Shaping a nanobody against a beta flower protein

The target is a 4-fold beta flower protein from Pseudomonadota. The site is a patch of strands and loops, facing a 113-residue nanobody. All structures and binding effects here are computed, and none is measured.

Target sequence: MRAAFLMIALVTTFAPAYAAQEISLFSSSGEAVAYVAVDDDLTIYLWEGKPVAYLVPINDTEFNVFSFEGTHLGWFVSGLLRDHEGNAACAVKGAISMTNLEGLKGLKELKPLKGLKELTPLRPLFSSTWSQVPCEGLLQQ

Starting nanobody: DVQLQASGGGSVQAGGSLRLSCVASQNAGGFYALGWYRQVPGSQRERVALIFAGLEEYAGSVEGRFTISRDNAKNSIYLQMNNLKPEDSAVYYCRADSRRSYWGQGTQVTVSS

Numbering runs sequentially along each chain, with no antibody scheme. Initially, the binder's Tyr32 and Phe52 lie against hydrophobic target residues including Val38, Leu42 and Phe63, its Arg70 pairs with target Asp60, and its Tyr37 and Asp97 hydrogen-bond to target Gln21. Every change is to the binder, and each mutant is compared with the reference, the best design so far.

Problem: Ala53 in CDR2 rests on target Phe76. Is Ala53Glu worth synthesizing, judging by predicted binding?

Solution: No, it is predicted to bind far worse, and no reliable pose emerges. A longer, charged side chain may be hard to accommodate beside an aromatic ring.

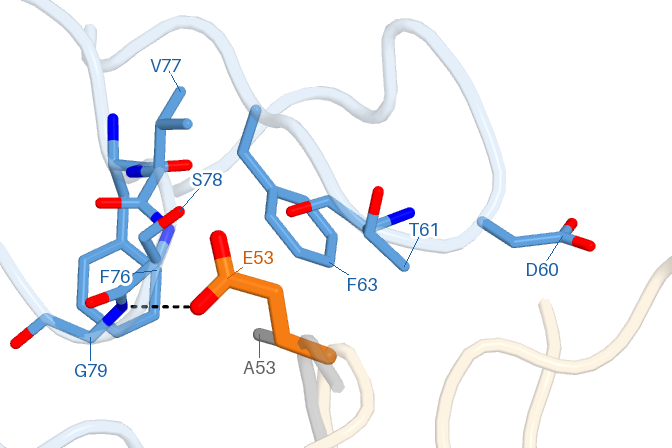
Ala53Glu near target Phe63 and Phe76, with the old side chain gray, the new one orange and target residues blue. The close-ups each come from a single predicted structure, whose polar contacts are dashed; the text counts only contacts that most of the models share.

Problem: Ala53Gly removes the methyl group that meets target Phe76. How does it affect binding?

Solution: Positively, by prediction, and it becomes the reference. Gly53 only grazes the target, while the binder's Gly30 gains a backbone hydrogen bond to target Asp60. Extra room or flexibility may let the loops settle better.

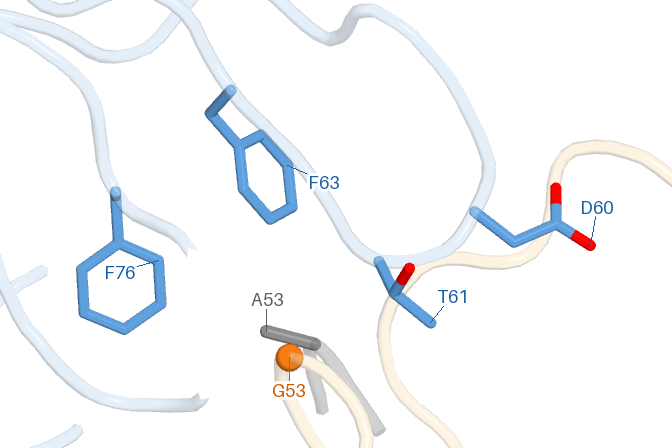
Ala53Gly with target Thr61, Phe63 and Phe76.

Problem: Tyr32 in CDR1 covers target Val38, Leu42, Pro57 and Phe63. Arg95 in CDR3 touches target Gln21 and forms a salt bridge with Asp39. Do Tyr32Arg and Arg95Gln destabilize the association?

Solution: Yes, it is predicted to become far less stable. Arg32 keeps only target Leu42, and Gln95 hydrogen-bonds to target Gln21 but loses the salt bridge. Either loss could be responsible.

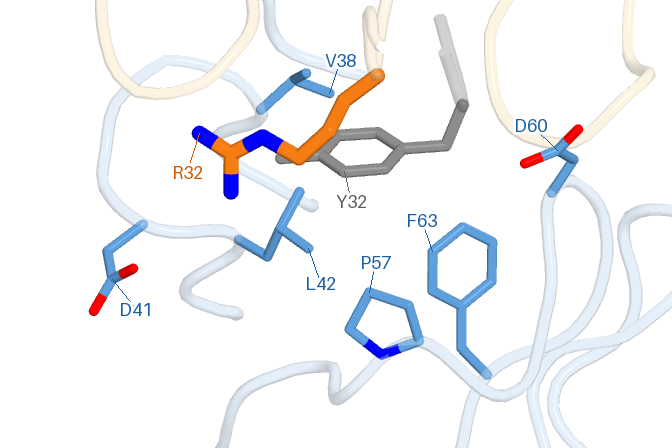
Tyr32Arg with target Val38, Leu42, Pro57 and Phe63.

Problem: Phe31 in CDR1 brushes target Asp60, and Arg95 pairs with target Asp39. Could Phe31His with Arg95His weaken the interaction?

Solution: Yes, the computed interaction is much weaker. His31 makes the same faint contact. His95 hydrogen-bonds to target Gln21, but the binder's Arg47 and Asp97 stop doing so. Both mutants lacking Arg95 lose its salt bridge, which suggests the charge matters, though neither isolates it.

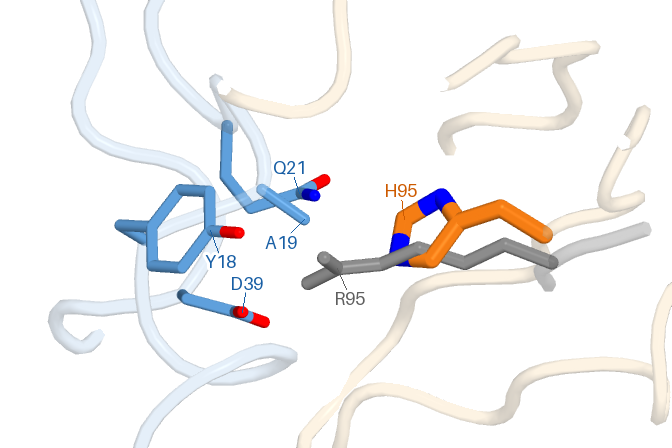
Arg95His with target Gln21 and Asp39.

Problem: In CDR2, Gly54 skims target Thr61, and Leu55 lies against target Ser78, Gly79 and Ala95. Is Gly54Asn with Leu55Tyr a gain or a loss?

Solution: Seemingly a loss in computed binding. Asn54 meets target Thr61 and Tyr55 moves to target Val92, while the binder's Gly30 loses its hydrogen bond. The larger side chains may disturb how the loops sit.

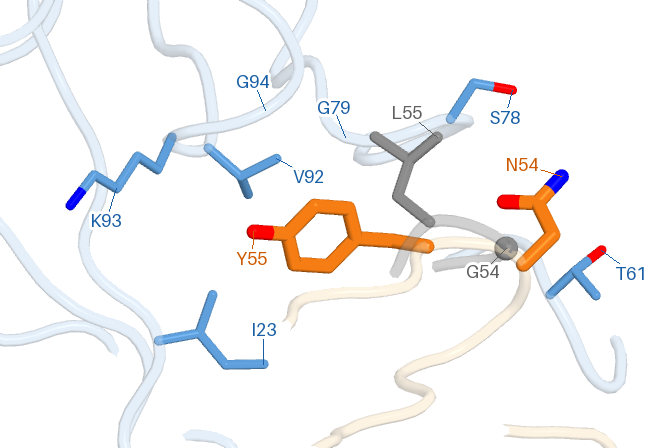
Gly54Asn and Leu55Tyr with target Thr61, Ser78, Gly79 and Val92.

Problem: In CDR1, Gly30 bonds to target Asp60, Phe31 brushes it, and Ala33 grazes target Gln21 and Val38. Phe52 in CDR2 nestles among target Ile23, Val38, Phe63 and Phe76. Are Gly30Val, Phe31Leu, Ala33Tyr and Phe52His together harmful or helpful?

Solution: Very harmful, the prediction says, with no dependable pose. Polar histidine seems ill suited to that greasy patch, but any of the changes could contribute.

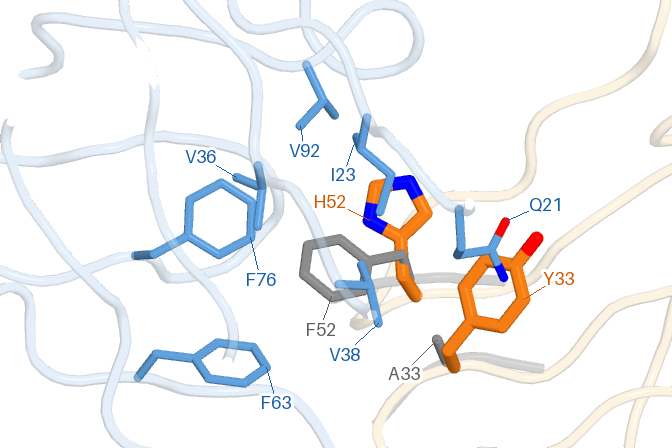
Phe52His and Ala33Tyr overlaid on the reference pose, with target Ile23, Val38, Phe63 and Phe76.

Problem: Glu57 in CDR2 lightly touches target Ile23 and Lys93. Is the charge reversal Glu57Arg worth making?

Solution: Probably not; predicted binding is about the same, and the reference stays. Arg57 hydrogen-bonds to the backbone of target Lys93, but the pose shifts and the binder's Phe52 trades target Phe76 for Val36. Gains and losses may cancel.

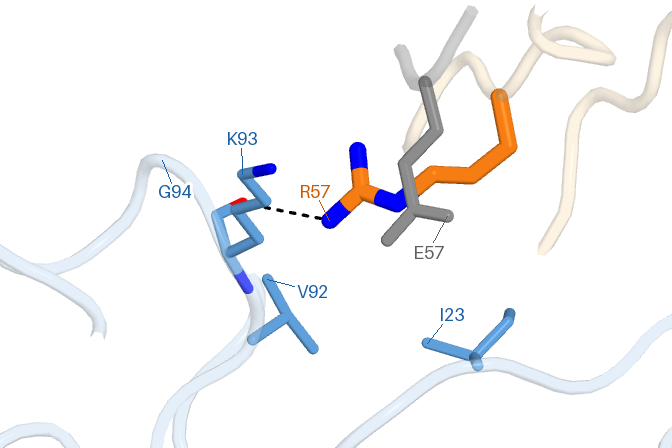
Glu57Arg with target Ile23 and Lys93.

Problem: Gly53 sits just within reach of target Thr61, Phe76, Ser78 and Gly79. What is the predicted impact of Gly53Tyr?

Solution: Negative, most likely. The ring lies against target Asp60, Thr61 and Phe63, but the binder's Gly30 loses its hydrogen bond and its Tyr32 loses target Phe63. Glycine outdoes alanine, glutamate and tyrosine here, suggesting that a side chain gets in the way.

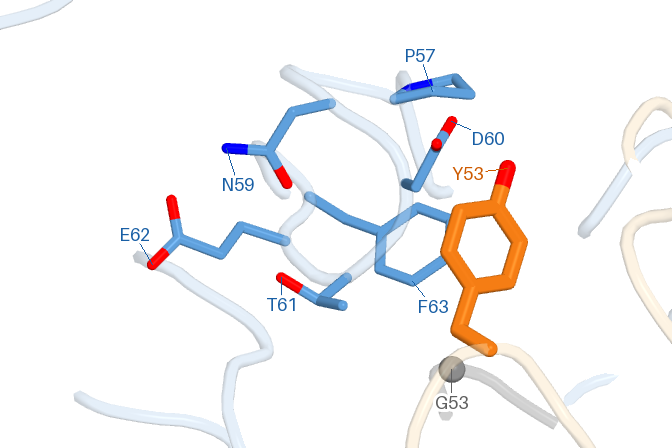
Gly53Tyr, with the old binder overlaid on the new pose, near target Asp60, Thr61 and Phe63.

Problem: Gly29 in CDR1 skims target Asp60, and Ala33 hardly reaches target Gln21 and Val38. Do Gly29Thr and Ala33Leu destabilize the association?

Solution: No, it is predicted to become more stable, and both enter the reference. Thr29 remains peripheral, Leu33 settles against target Val38, and the binder's Phe31 gains a backbone hydrogen bond to target Asp60. Leucine plausibly fills a hydrophobic gap, though threonine may share the credit.

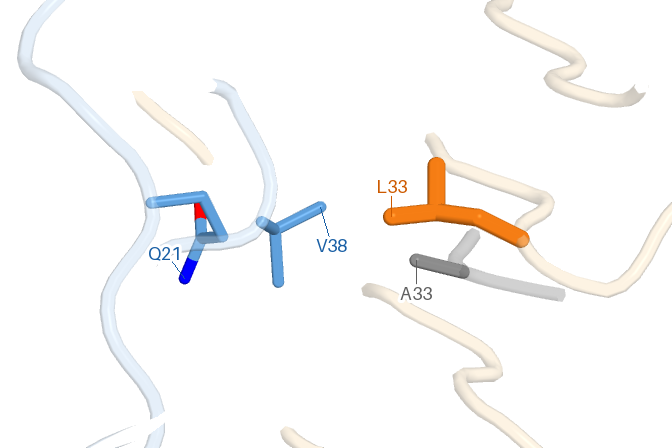
Ala33Leu with target Gln21 and Val38.

Problem: Phe31 now bonds to target Asp60 through its backbone, and Phe52 contacts target Ile23, Val38, Leu42, Phe63 and Phe76. Could Phe31Arg with Phe52Trp weaken the interaction?

Solution: Yes, severely by prediction, leaving no trustworthy pose. Tryptophan may be too large for the space phenylalanine occupies, although the arginine could also be at fault.

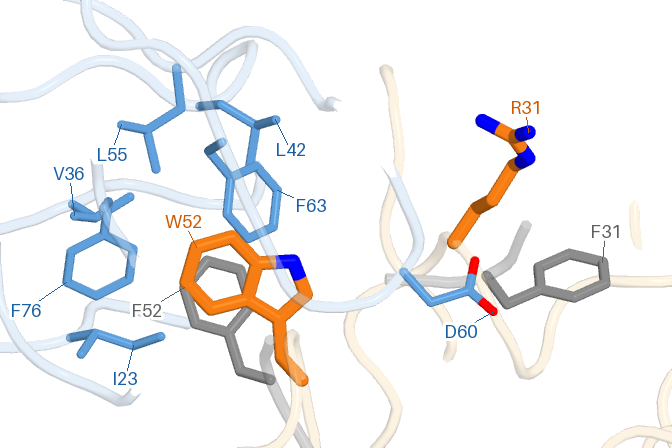
Phe52Trp and Phe31Arg with target Ile23, Asp60, Phe63 and Phe76.

Problem: Tyr32 spans target Leu42, Pro57, Asp60 and Phe63, while Gly54 grazes target Asp60 and Thr61. Is Tyr32Trp with Gly54Tyr a gain or a loss?

Solution: A predicted loss. Trp32 keeps the same partners. Tyr54 reaches target Ser78, and the binder's Leu55 moves from target Ser78 and Gly79 to Ile23 and Val92. That rearrangement points tentatively to position 54.

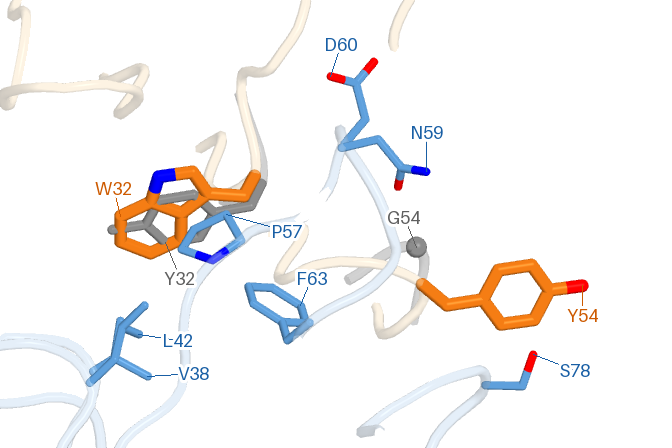
Tyr32Trp and Gly54Tyr with target Leu42, Pro57, Phe63 and Ser78.

Problem: Leu33 leans on target Val38. Is Leu33Asp harmful or helpful?

Solution: Very harmful to modelled binding. The Val38 contact disappears, and Asp33 sits near target Asp39. Lost hydrophobic packing and repulsion between the acids probably both count.

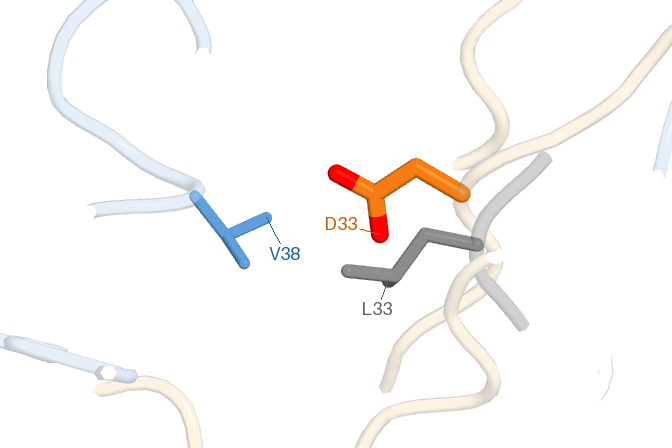
Leu33Asp with target Val38.

Problem: Neither Ala28 in CDR1 nor Ser101 in CDR3 steadily touches the target. Is Ala28Leu with Ser101Glu worth synthesizing?

Solution: Likely yes; it is predicted to bind better, and both changes are carried forward. Leu28 only brushes target Asp60. Glu101 rests against target Tyr18 and hydrogen-bonds to it, and the binder's Tyr37 also meets that ring. These contacts may outweigh placing another acid near target Asp39, though neither change is tested alone.

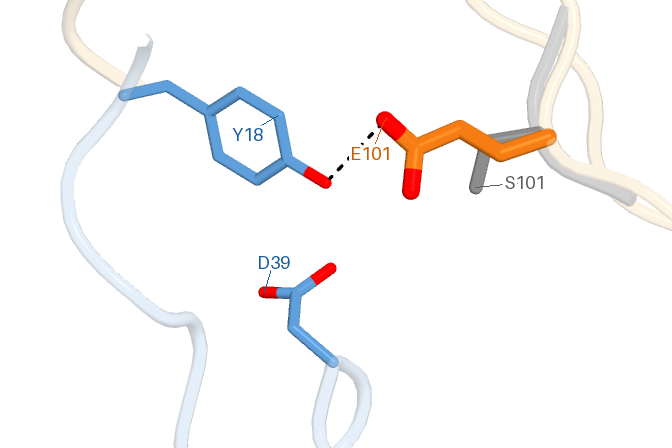
Ser101Glu with target Tyr18 and Asp39.

Problem: Phe31 bonds to target Asp60, Leu55 lies on target Ser78 and Gly79, and the binder's Glu56 and Arg99 make no lasting contact. What is the predicted impact of Phe31Tyr, Leu55Val, Glu56Pro and Arg99Lys?

Solution: Positive, most likely, and all join the reference. Tyr31 keeps the backbone bond, Val55 touches target Ser78 and Val92, and Pro56 and Lys99 stay off the target. The binder's Tyr37 gains a hydrogen bond to target Gln21 as its Arg47 loses one. Proline may stiffen CDR2, but the contacts offer no clear explanation.

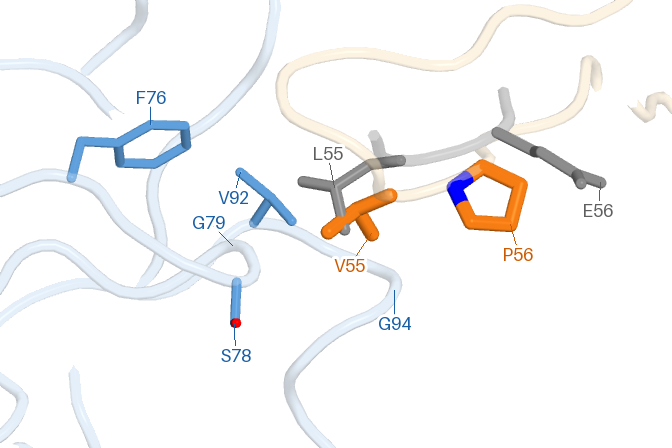
Leu55Val and Glu56Pro with target Ser78, Gly79 and Val92.

Problem: Gly54 still only skims target Asp60 and Thr61. Does Gly54Leu destabilize the association?

Solution: Yes, it is expected to become far less stable. Leu54 lies against target Thr61, and the contacts do not explain the drop. Every mutant replacing Gly54 fares worse, so the loop may need a backbone shape that glycine adopts most easily.

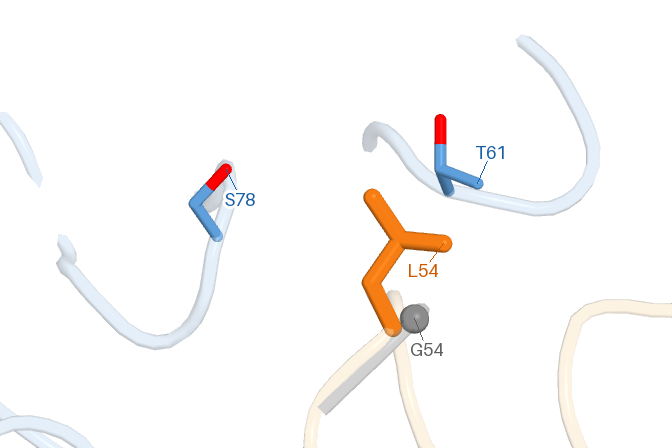
Gly54Leu with target Thr61 and Ser78.

Problem: Tyr32 covers target Leu42, Pro57, Asp60 and Phe63, and Phe52 contacts target Ile23, Leu42, Leu55, Phe63 and Phe76. In CDR2, Leu50 touches target Gln21, and Val55 meets target Ser78 and Val92. Could Tyr32Val, Leu50Met, Phe52Lys and Val55Gln weaken the interaction?

Solution: Yes, it is predicted to weaken drastically, and no convincing pose is found. Removing both rings and bringing a charge to the hydrophobic patch is a plausible cause, though the changes cannot be separated.

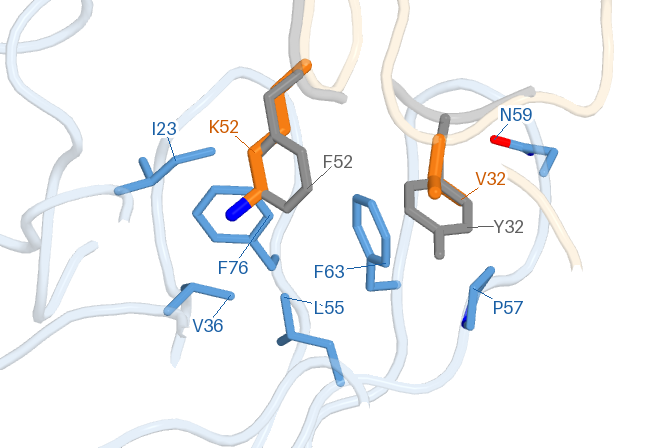
Phe52Lys and Tyr32Val overlaid on the reference pose, with target Ile23, Pro57, Phe63 and Phe76.

The best design carries Ala28Leu, Gly29Thr, Phe31Tyr, Ala33Leu, Ala53Gly, Leu55Val, Glu56Pro, Arg99Lys and Ser101Glu. It is predicted to bind far better than the start, with a confidently modelled interface.

Final nanobody: DVQLQASGGGSVQAGGSLRLSCVASQNLTGYYLLGWYRQVPGSQRERVALIFGGVPEYAGSVEGRFTISRDNAKNSIYLQMNNLKPEDSAVYYCRADSKREYWGQGTQVTVSS

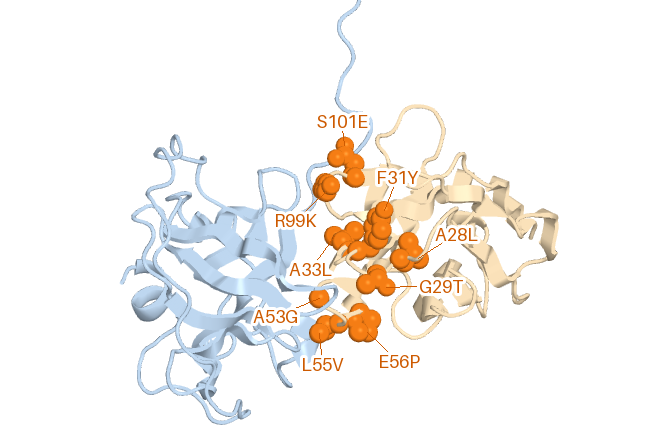
The final complex, with the target pale blue, the binder pale orange and side chains that differ from the start as orange spheres.

The predictions favor a hydrophobic center, with binder Tyr32 and Phe52 over target Leu42 and Phe63, and Leu33 against target Val38. Every mutant replacing either ring fares worse, although always alongside other changes. Next to them, the predictions favor glycine at binder positions 53 and 54.

Around that center, the favored design holds target Asp60 with binder Arg70 and the backbones of Gly30 and Tyr31, and target Asp39 with Arg95. Binder Tyr37 hydrogen-bonds to target Gln21, while Glu101 and framework residues Gln44, Arg45 and Trp103 gather around target Tyr18. The predictions argue against an acid at binder position 33, side chains at 53 or 54 and, less conclusively, replacing Tyr32, Phe52 or Arg95.